# Shaping a minibinder's interface with a DUF4351 protein

The target was a DUF4351 domain-containing protein from Betaproteobacteria.

Target sequence: MDMLETNIDRWKEQALAEGREQGMLLGMQQGMQQGIQQGMASGIEQGRQQGLAQGERQLLQRLLDRRFGPLPDWALARLAHADAAQLEAWSEAMLDAAALSEVLGAPPH

Starting binder sequence: SIVRRERERLRREAESVNRAIDRLQRANPGGSPETRAEIRRLQREGFRLWDQYQRAARLEAAQQARQQ

All structures and binding effects described here were predicted by computer, not measured in a laboratory.

## The middle of the binder's second helix

The R55I mutant was predicted to bind more tightly than the starting design. Binder Arg55 had formed salt bridges with target Glu56 and Glu88. Isoleucine gave these up but stayed against Glu56 and reached target Leu59 as the pose shifted, suggesting that nonpolar packing was worth more here than charge pairing. This mutant became the baseline.

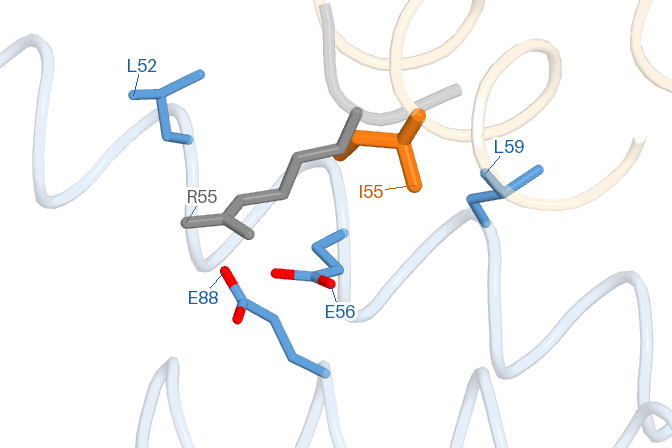
R55I, with the old side chain in gray, the new one in orange, and target Leu52, Glu56, Leu59 and Glu88 in blue. Here and below, any dashes link polar atoms that lie close in one sampled model; the discussion ignores those that don't recur across predictions.

D51K was expected to leave the binder far less able to bind than the baseline, and was dropped. Binder Asp51 had paired with target Arg48 and rested against target Leu52. Lysine kept only the leucine contact, so losing the complementary charge was the likely cost.

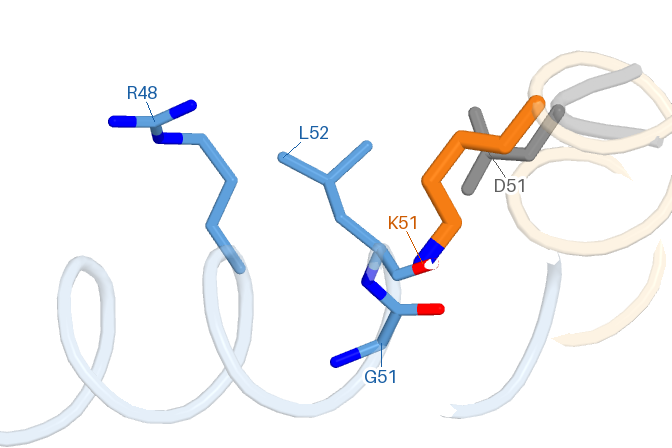
D51K beside target Arg48, Gly51 and Leu52.

## The binder's N-terminal turns and second helix

With V3D and R58Q, predicted binding was far weaker, and the baseline stood. Binder Val3 had grazed target Leu63, Met94 and Leu95, while binder Arg58 had brushed target Glu56 and Glu88. The mutant could not be placed reliably. A charge beside a nonpolar patch or lost attraction to the glutamates could each have contributed.

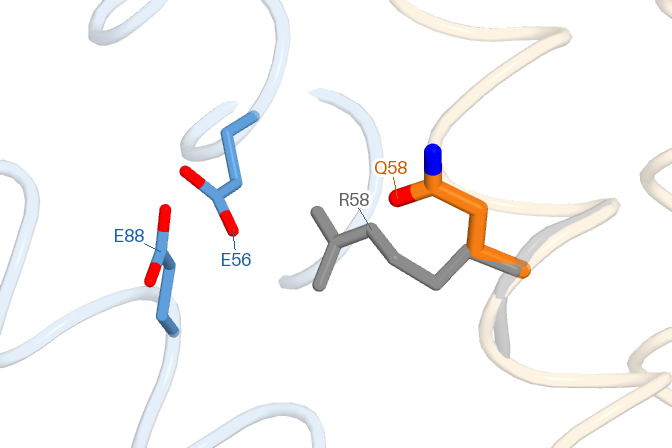
R58Q, overlaid on the baseline pose, near target Glu56 and Glu88.

Set against the baseline, the V3F mutant was predicted to bind about equally well. The ring settled against target Leu63 and Leu95, and a shift in pose brought binder Ala62 onto Leu95 too. The patch apparently tolerated a larger nonpolar group without rewarding it, and Val3 stayed.

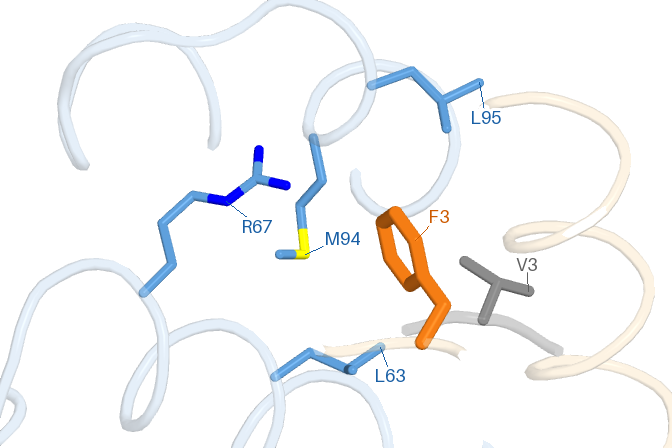
V3F among target Leu63, Arg67, Met94 and Leu95.

E6W and R11Y were expected to leave the binder much less able to bind, and neither was kept. Binder Glu6 had lain against target Arg62 and Leu63, forming salt bridges with target Arg62 and Arg66, whereas binder Arg11 had no consistent partner. No dependable pose emerged. Losing the acid seemed the likelier cause, though the edits were not separated.

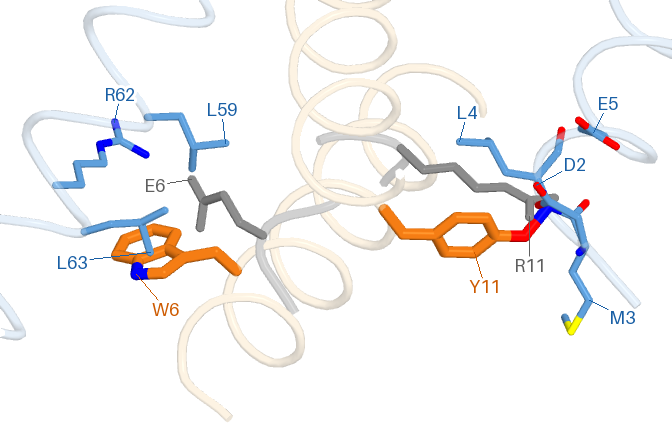
E6W and R11Y with target residues including Leu4, Leu59, Arg62 and Leu63.

## Charges toward the ends of the interface

With D22Q and R66E, modelled binding fell far below the baseline, and both were discarded. Binder residue 22 went from no stable contact to skimming target Asn7. Binder Arg66, near the C-terminus, had paired with target Glu92 and Asp96 and leaned on target Leu95. Glutamate lost these contacts and put a negative charge near Asp96, plausibly turning attraction into repulsion.

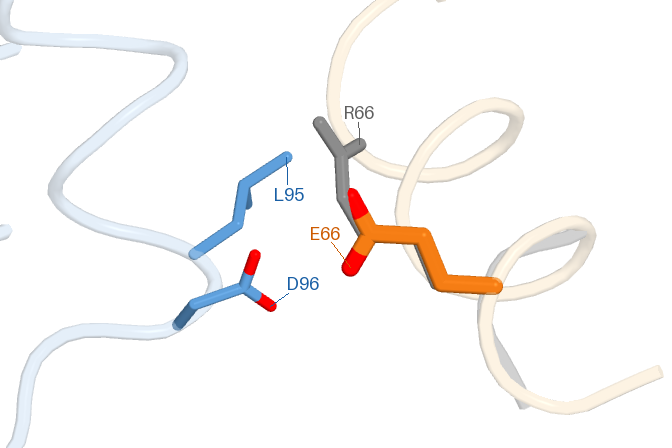
R66E beside target Leu95 and Asp96.

The mutant carrying E6W and E15Q was predicted to bind far more weakly than the baseline, which stayed in place. Binder Glu15 had made no lasting contact, and the mutant's position was uncertain. With a different companion edit giving the same result, suspicion again fell on replacing Glu6 with a bulky, uncharged ring.

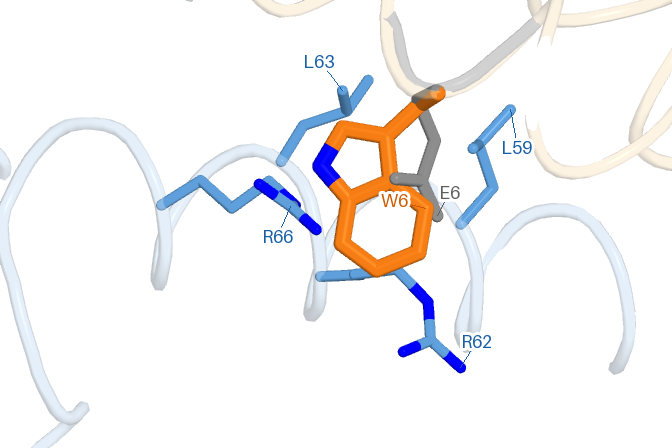
E6W, overlaid on the baseline pose, near target Leu59, Arg62, Leu63 and Arg66.

I2E was expected to make the binder less able to bind, and was set aside. Binder Ile2 had nestled against target Leu63 and Arg67. Glutamate instead touched target Arg66 and formed a salt bridge with Arg67. The shifted pose also brought binder Asn18 to target Trp11 and binder Arg40 to target Glu18. These gains apparently did not repay the lost nonpolar packing.

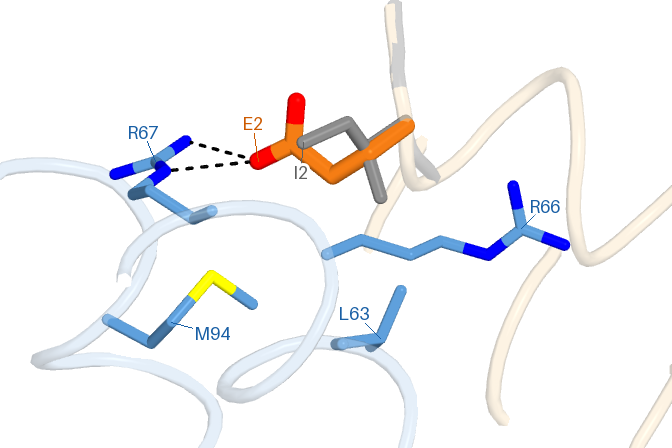
I2E among target Leu63, Arg66, Arg67 and Met94.

With D22E, the binder was predicted to hold the target less tightly, so Asp22 stayed. This first-helix aspartate had no regular partner, and the longer glutamate only just reached target Asn7. The pose moved, setting binder Asn18 against target Trp11, but the contacts did not explain the loss.

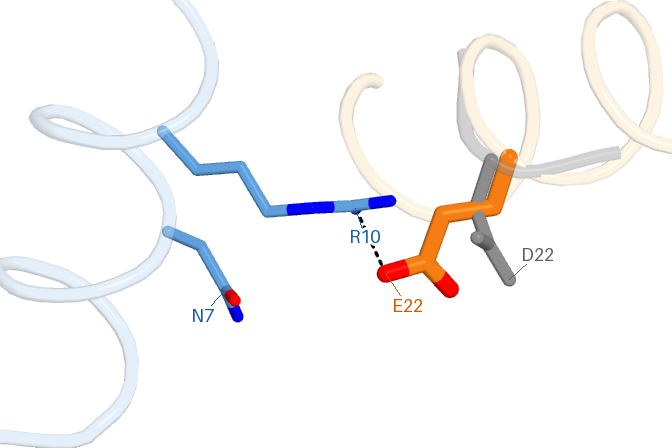
D22E near target Asn7 and Arg10.

## The face around binder residues 47 to 52

Compared with the baseline, the mutant carrying R9S and R48F was predicted to bind more tightly. Binder Arg9 had pressed against the like-charged target Arg62, and serine made a hydrogen bond to it instead. Binder Arg48 had hardly reached target Gln58, whereas phenylalanine lay across target Gln54, Gly55 and Gln58. Glycine leaves an open patch on a helix that a flat ring can cover.

The pose shifted, adding contacts from binder Leu10 to target Arg62 and binder Arg11 to target Leu4, while binder Gln52 lost its hydrogen bonds to target Gly55 and Gln58. Either edit could have supplied the gain, and both entered the baseline.

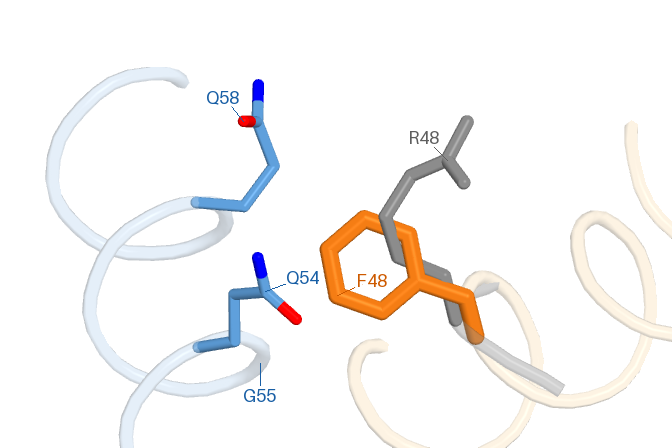
R48F beside target Gln54, Gly55 and Gln58.

F47R and R66L were expected to leave the binder less able to bind than this new baseline, and were not adopted. Binder Phe47 had rested on target Lys12 and Ala15. In a shifted pose, arginine met target Met32 and approached the like-charged target Arg48. Binder Leu66 still touched target Leu95 but lost the salt bridges to target Glu92 and Asp96, along with a backbone hydrogen bond. Either change could have hurt.

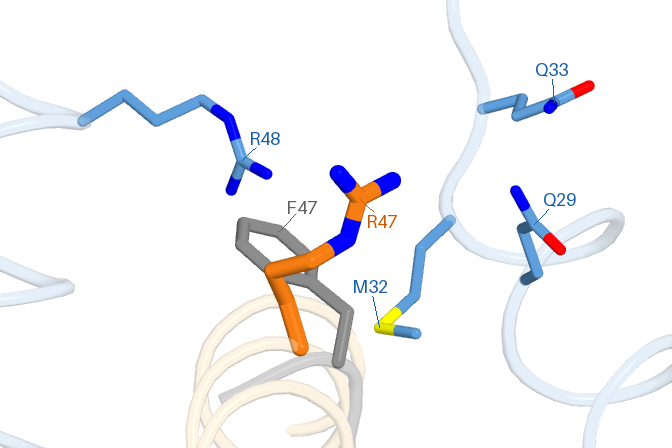
F47R with target Gln29, Met32, Gln33 and Arg48.

With W50H and R66Q, computed binding was much weaker, and the baseline held. Binder Trp50 had spanned target Leu4, Glu5 and Ile8, but the smaller, more polar histidine reached only Ile8. Binder Gln66 merely skimmed target Leu95 and Asp96, with no salt bridges. Lost charge pairing, added polarity at position 50, or both might have been responsible.

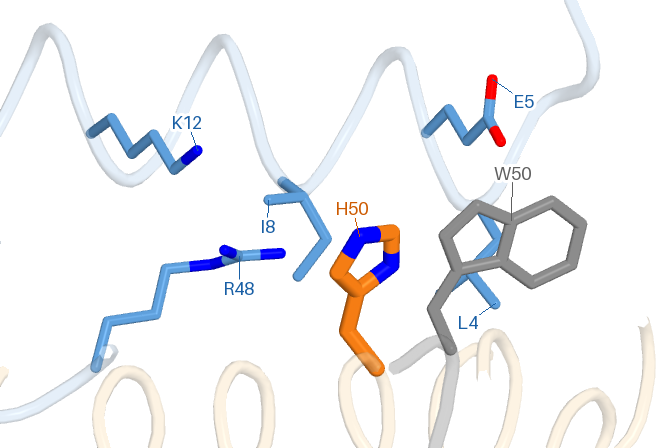
W50H with target residues including Leu4, Glu5 and Ile8.

The mutant with N18Y and Q52F was predicted to bind far more weakly than the baseline, and was dropped. Binder Asn18 had hydrogen-bonded to target Asn7 while touching target Leu4 and Trp11. Binder Gln52 had fitted against target Gly55, Gln58 and Leu59. Aromatic rings may have crowded these sites, but there was no trustworthy pose to confirm it.

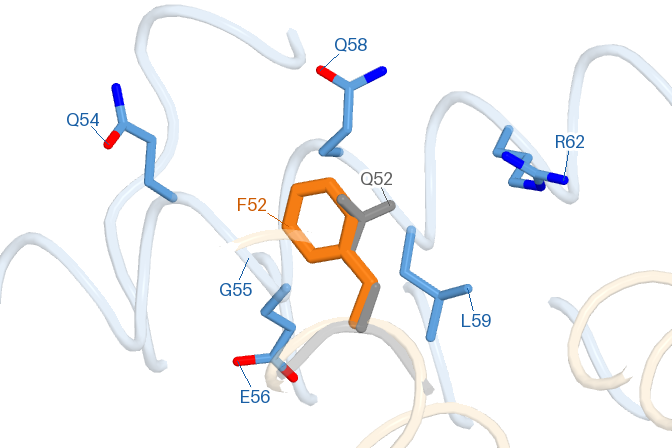
Q52F, overlaid on the baseline pose, with target residues including Gly55, Gln58 and Leu59.

## The surface around target Arg62 and Leu95

L10Q and Q63V were expected to reduce binding sharply, and neither was retained. Binder Leu10 had leaned on target Arg62, and binder Gln63 on target Leu95. The first edit added polarity and the second a short, branched side chain less suited to a helix. The mutant had no well-defined placement, so the cause remained open.

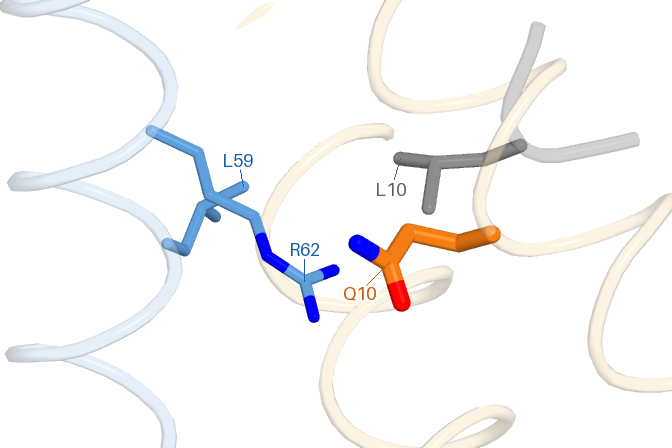
L10Q near target Leu59 and Arg62.

With D51E and L59M, the binder was modelled as binding far less tightly, leaving the baseline unchanged. Binder Asp51, by then paired with target Lys12, gave way to a glutamate that only grazed target Arg48 and Leu52. Binder Met59 kept leucine's contact with target Ser91 and added target Leu63, but the binder's first helix lost contacts with target Leu4. Both edits were conservative, suggesting that length and shape mattered at one site or both.

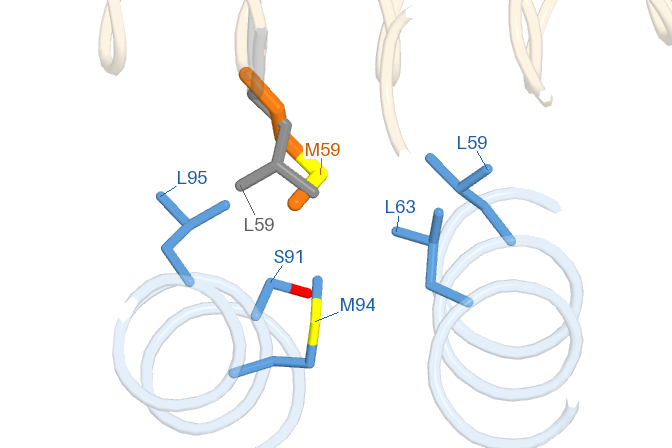
L59M with target residues including Leu63, Ser91 and Leu95.

Relative to the baseline, the mutant with E6W and R66N had far weaker predicted binding, and was discarded. It removed both the acid that paired with target Arg62 and Arg66 and the base that paired with target Glu92 and Asp96. No reliable pose was found, but the result matched the earlier losses involving these positions.

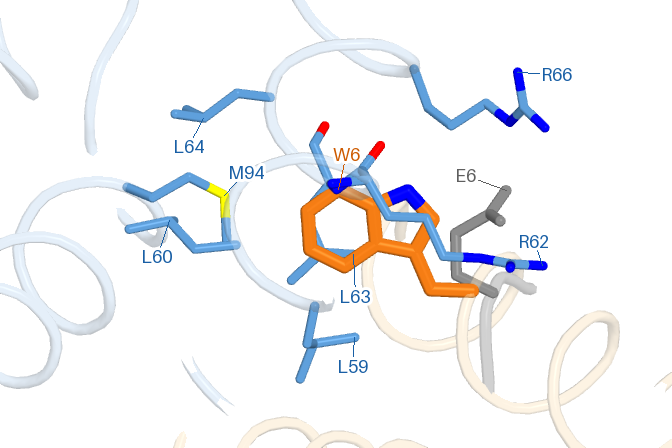
E6W, overlaid on the baseline pose, with target residues including Arg62, Leu63 and Arg66.

## Contacts with the target's N-terminal helix

R40Q and L59T were expected to leave the binder far less able to bind, and were not carried forward. Binder Arg40 had formed a salt bridge with target Glu18, and binder Leu59 had sat against target Ser91. The mutant could not be positioned with confidence. Glutamine's lack of charge and threonine's shorter reach were both plausible causes.

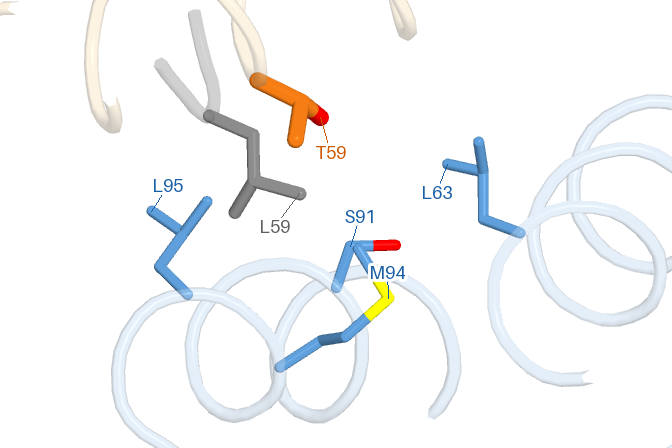
L59T near target Leu63, Ser91, Met94 and Leu95.

With S9R and W50F, the binder was predicted to bind more tightly than the baseline, and both edits were kept. Restoring binder Arg9 traded the hydrogen bond to target Arg62 for packing against it, despite their like charges. Binder Phe50 kept only the Ile8 contact from tryptophan's wider footprint on the target. Elsewhere, binder Asp51 regained its salt bridge with target Arg48 and binder Ile2 met target Leu63, though binder Leu10 and Glu13 lost contact with Arg62. The smaller ring may have let the helices seat better, but neither edit was tested alone.

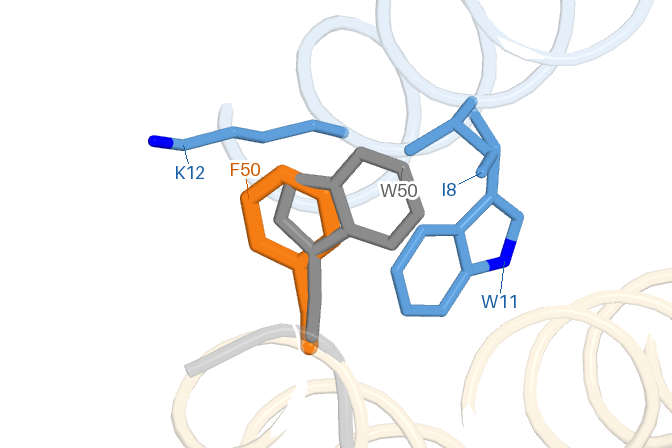
W50F beside target Ile8, Trp11 and Lys12.

## The interface as a whole

That mutant was the best design overall. It differed from the start by R48F, W50F and R55I, and its predicted binding was far stronger.

Final binder sequence: SIVRRERERLRREAESVNRAIDRLQRANPGGSPETRAEIRRLQREGFFLFDQYQIAARLEAAQQARQQ

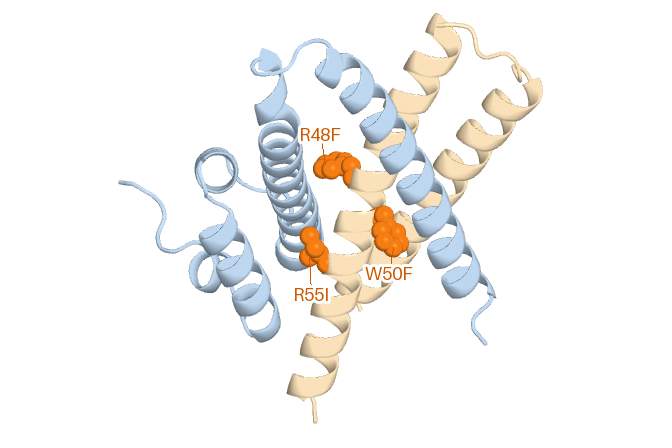
The final complex, with the target in pale blue, the binder in pale orange and side chains that differ from the start as orange spheres.

The predictions favored nonpolar side chains along the binder's second helix: Ile55 against target Glu56 and Leu59, Phe48 over target Gly55, and Phe47 and Phe50 on target Ala15 and Ile8. Of these, only Ile55 was tested in isolation. On the first helix, they preferred isoleucine to glutamate at position 2, accepted valine or phenylalanine at position 3, and left the choice at position 9 unresolved.

Around that packing, they favored matched charges: binder Glu6 by target Arg62, binder Asp51 by target Arg48, and binder Arg66 by target Asp96. Every mutant that altered one of these fared worse, although positions 6 and 66 were only changed alongside others. The predictions argued against removing or reversing those charges and, more tentatively, against replacing binder Leu59 or putting rings at positions 18 and 52. Even lengthening the peripheral Asp22 carried a predicted cost, and extra contacts alone did not guarantee a gain.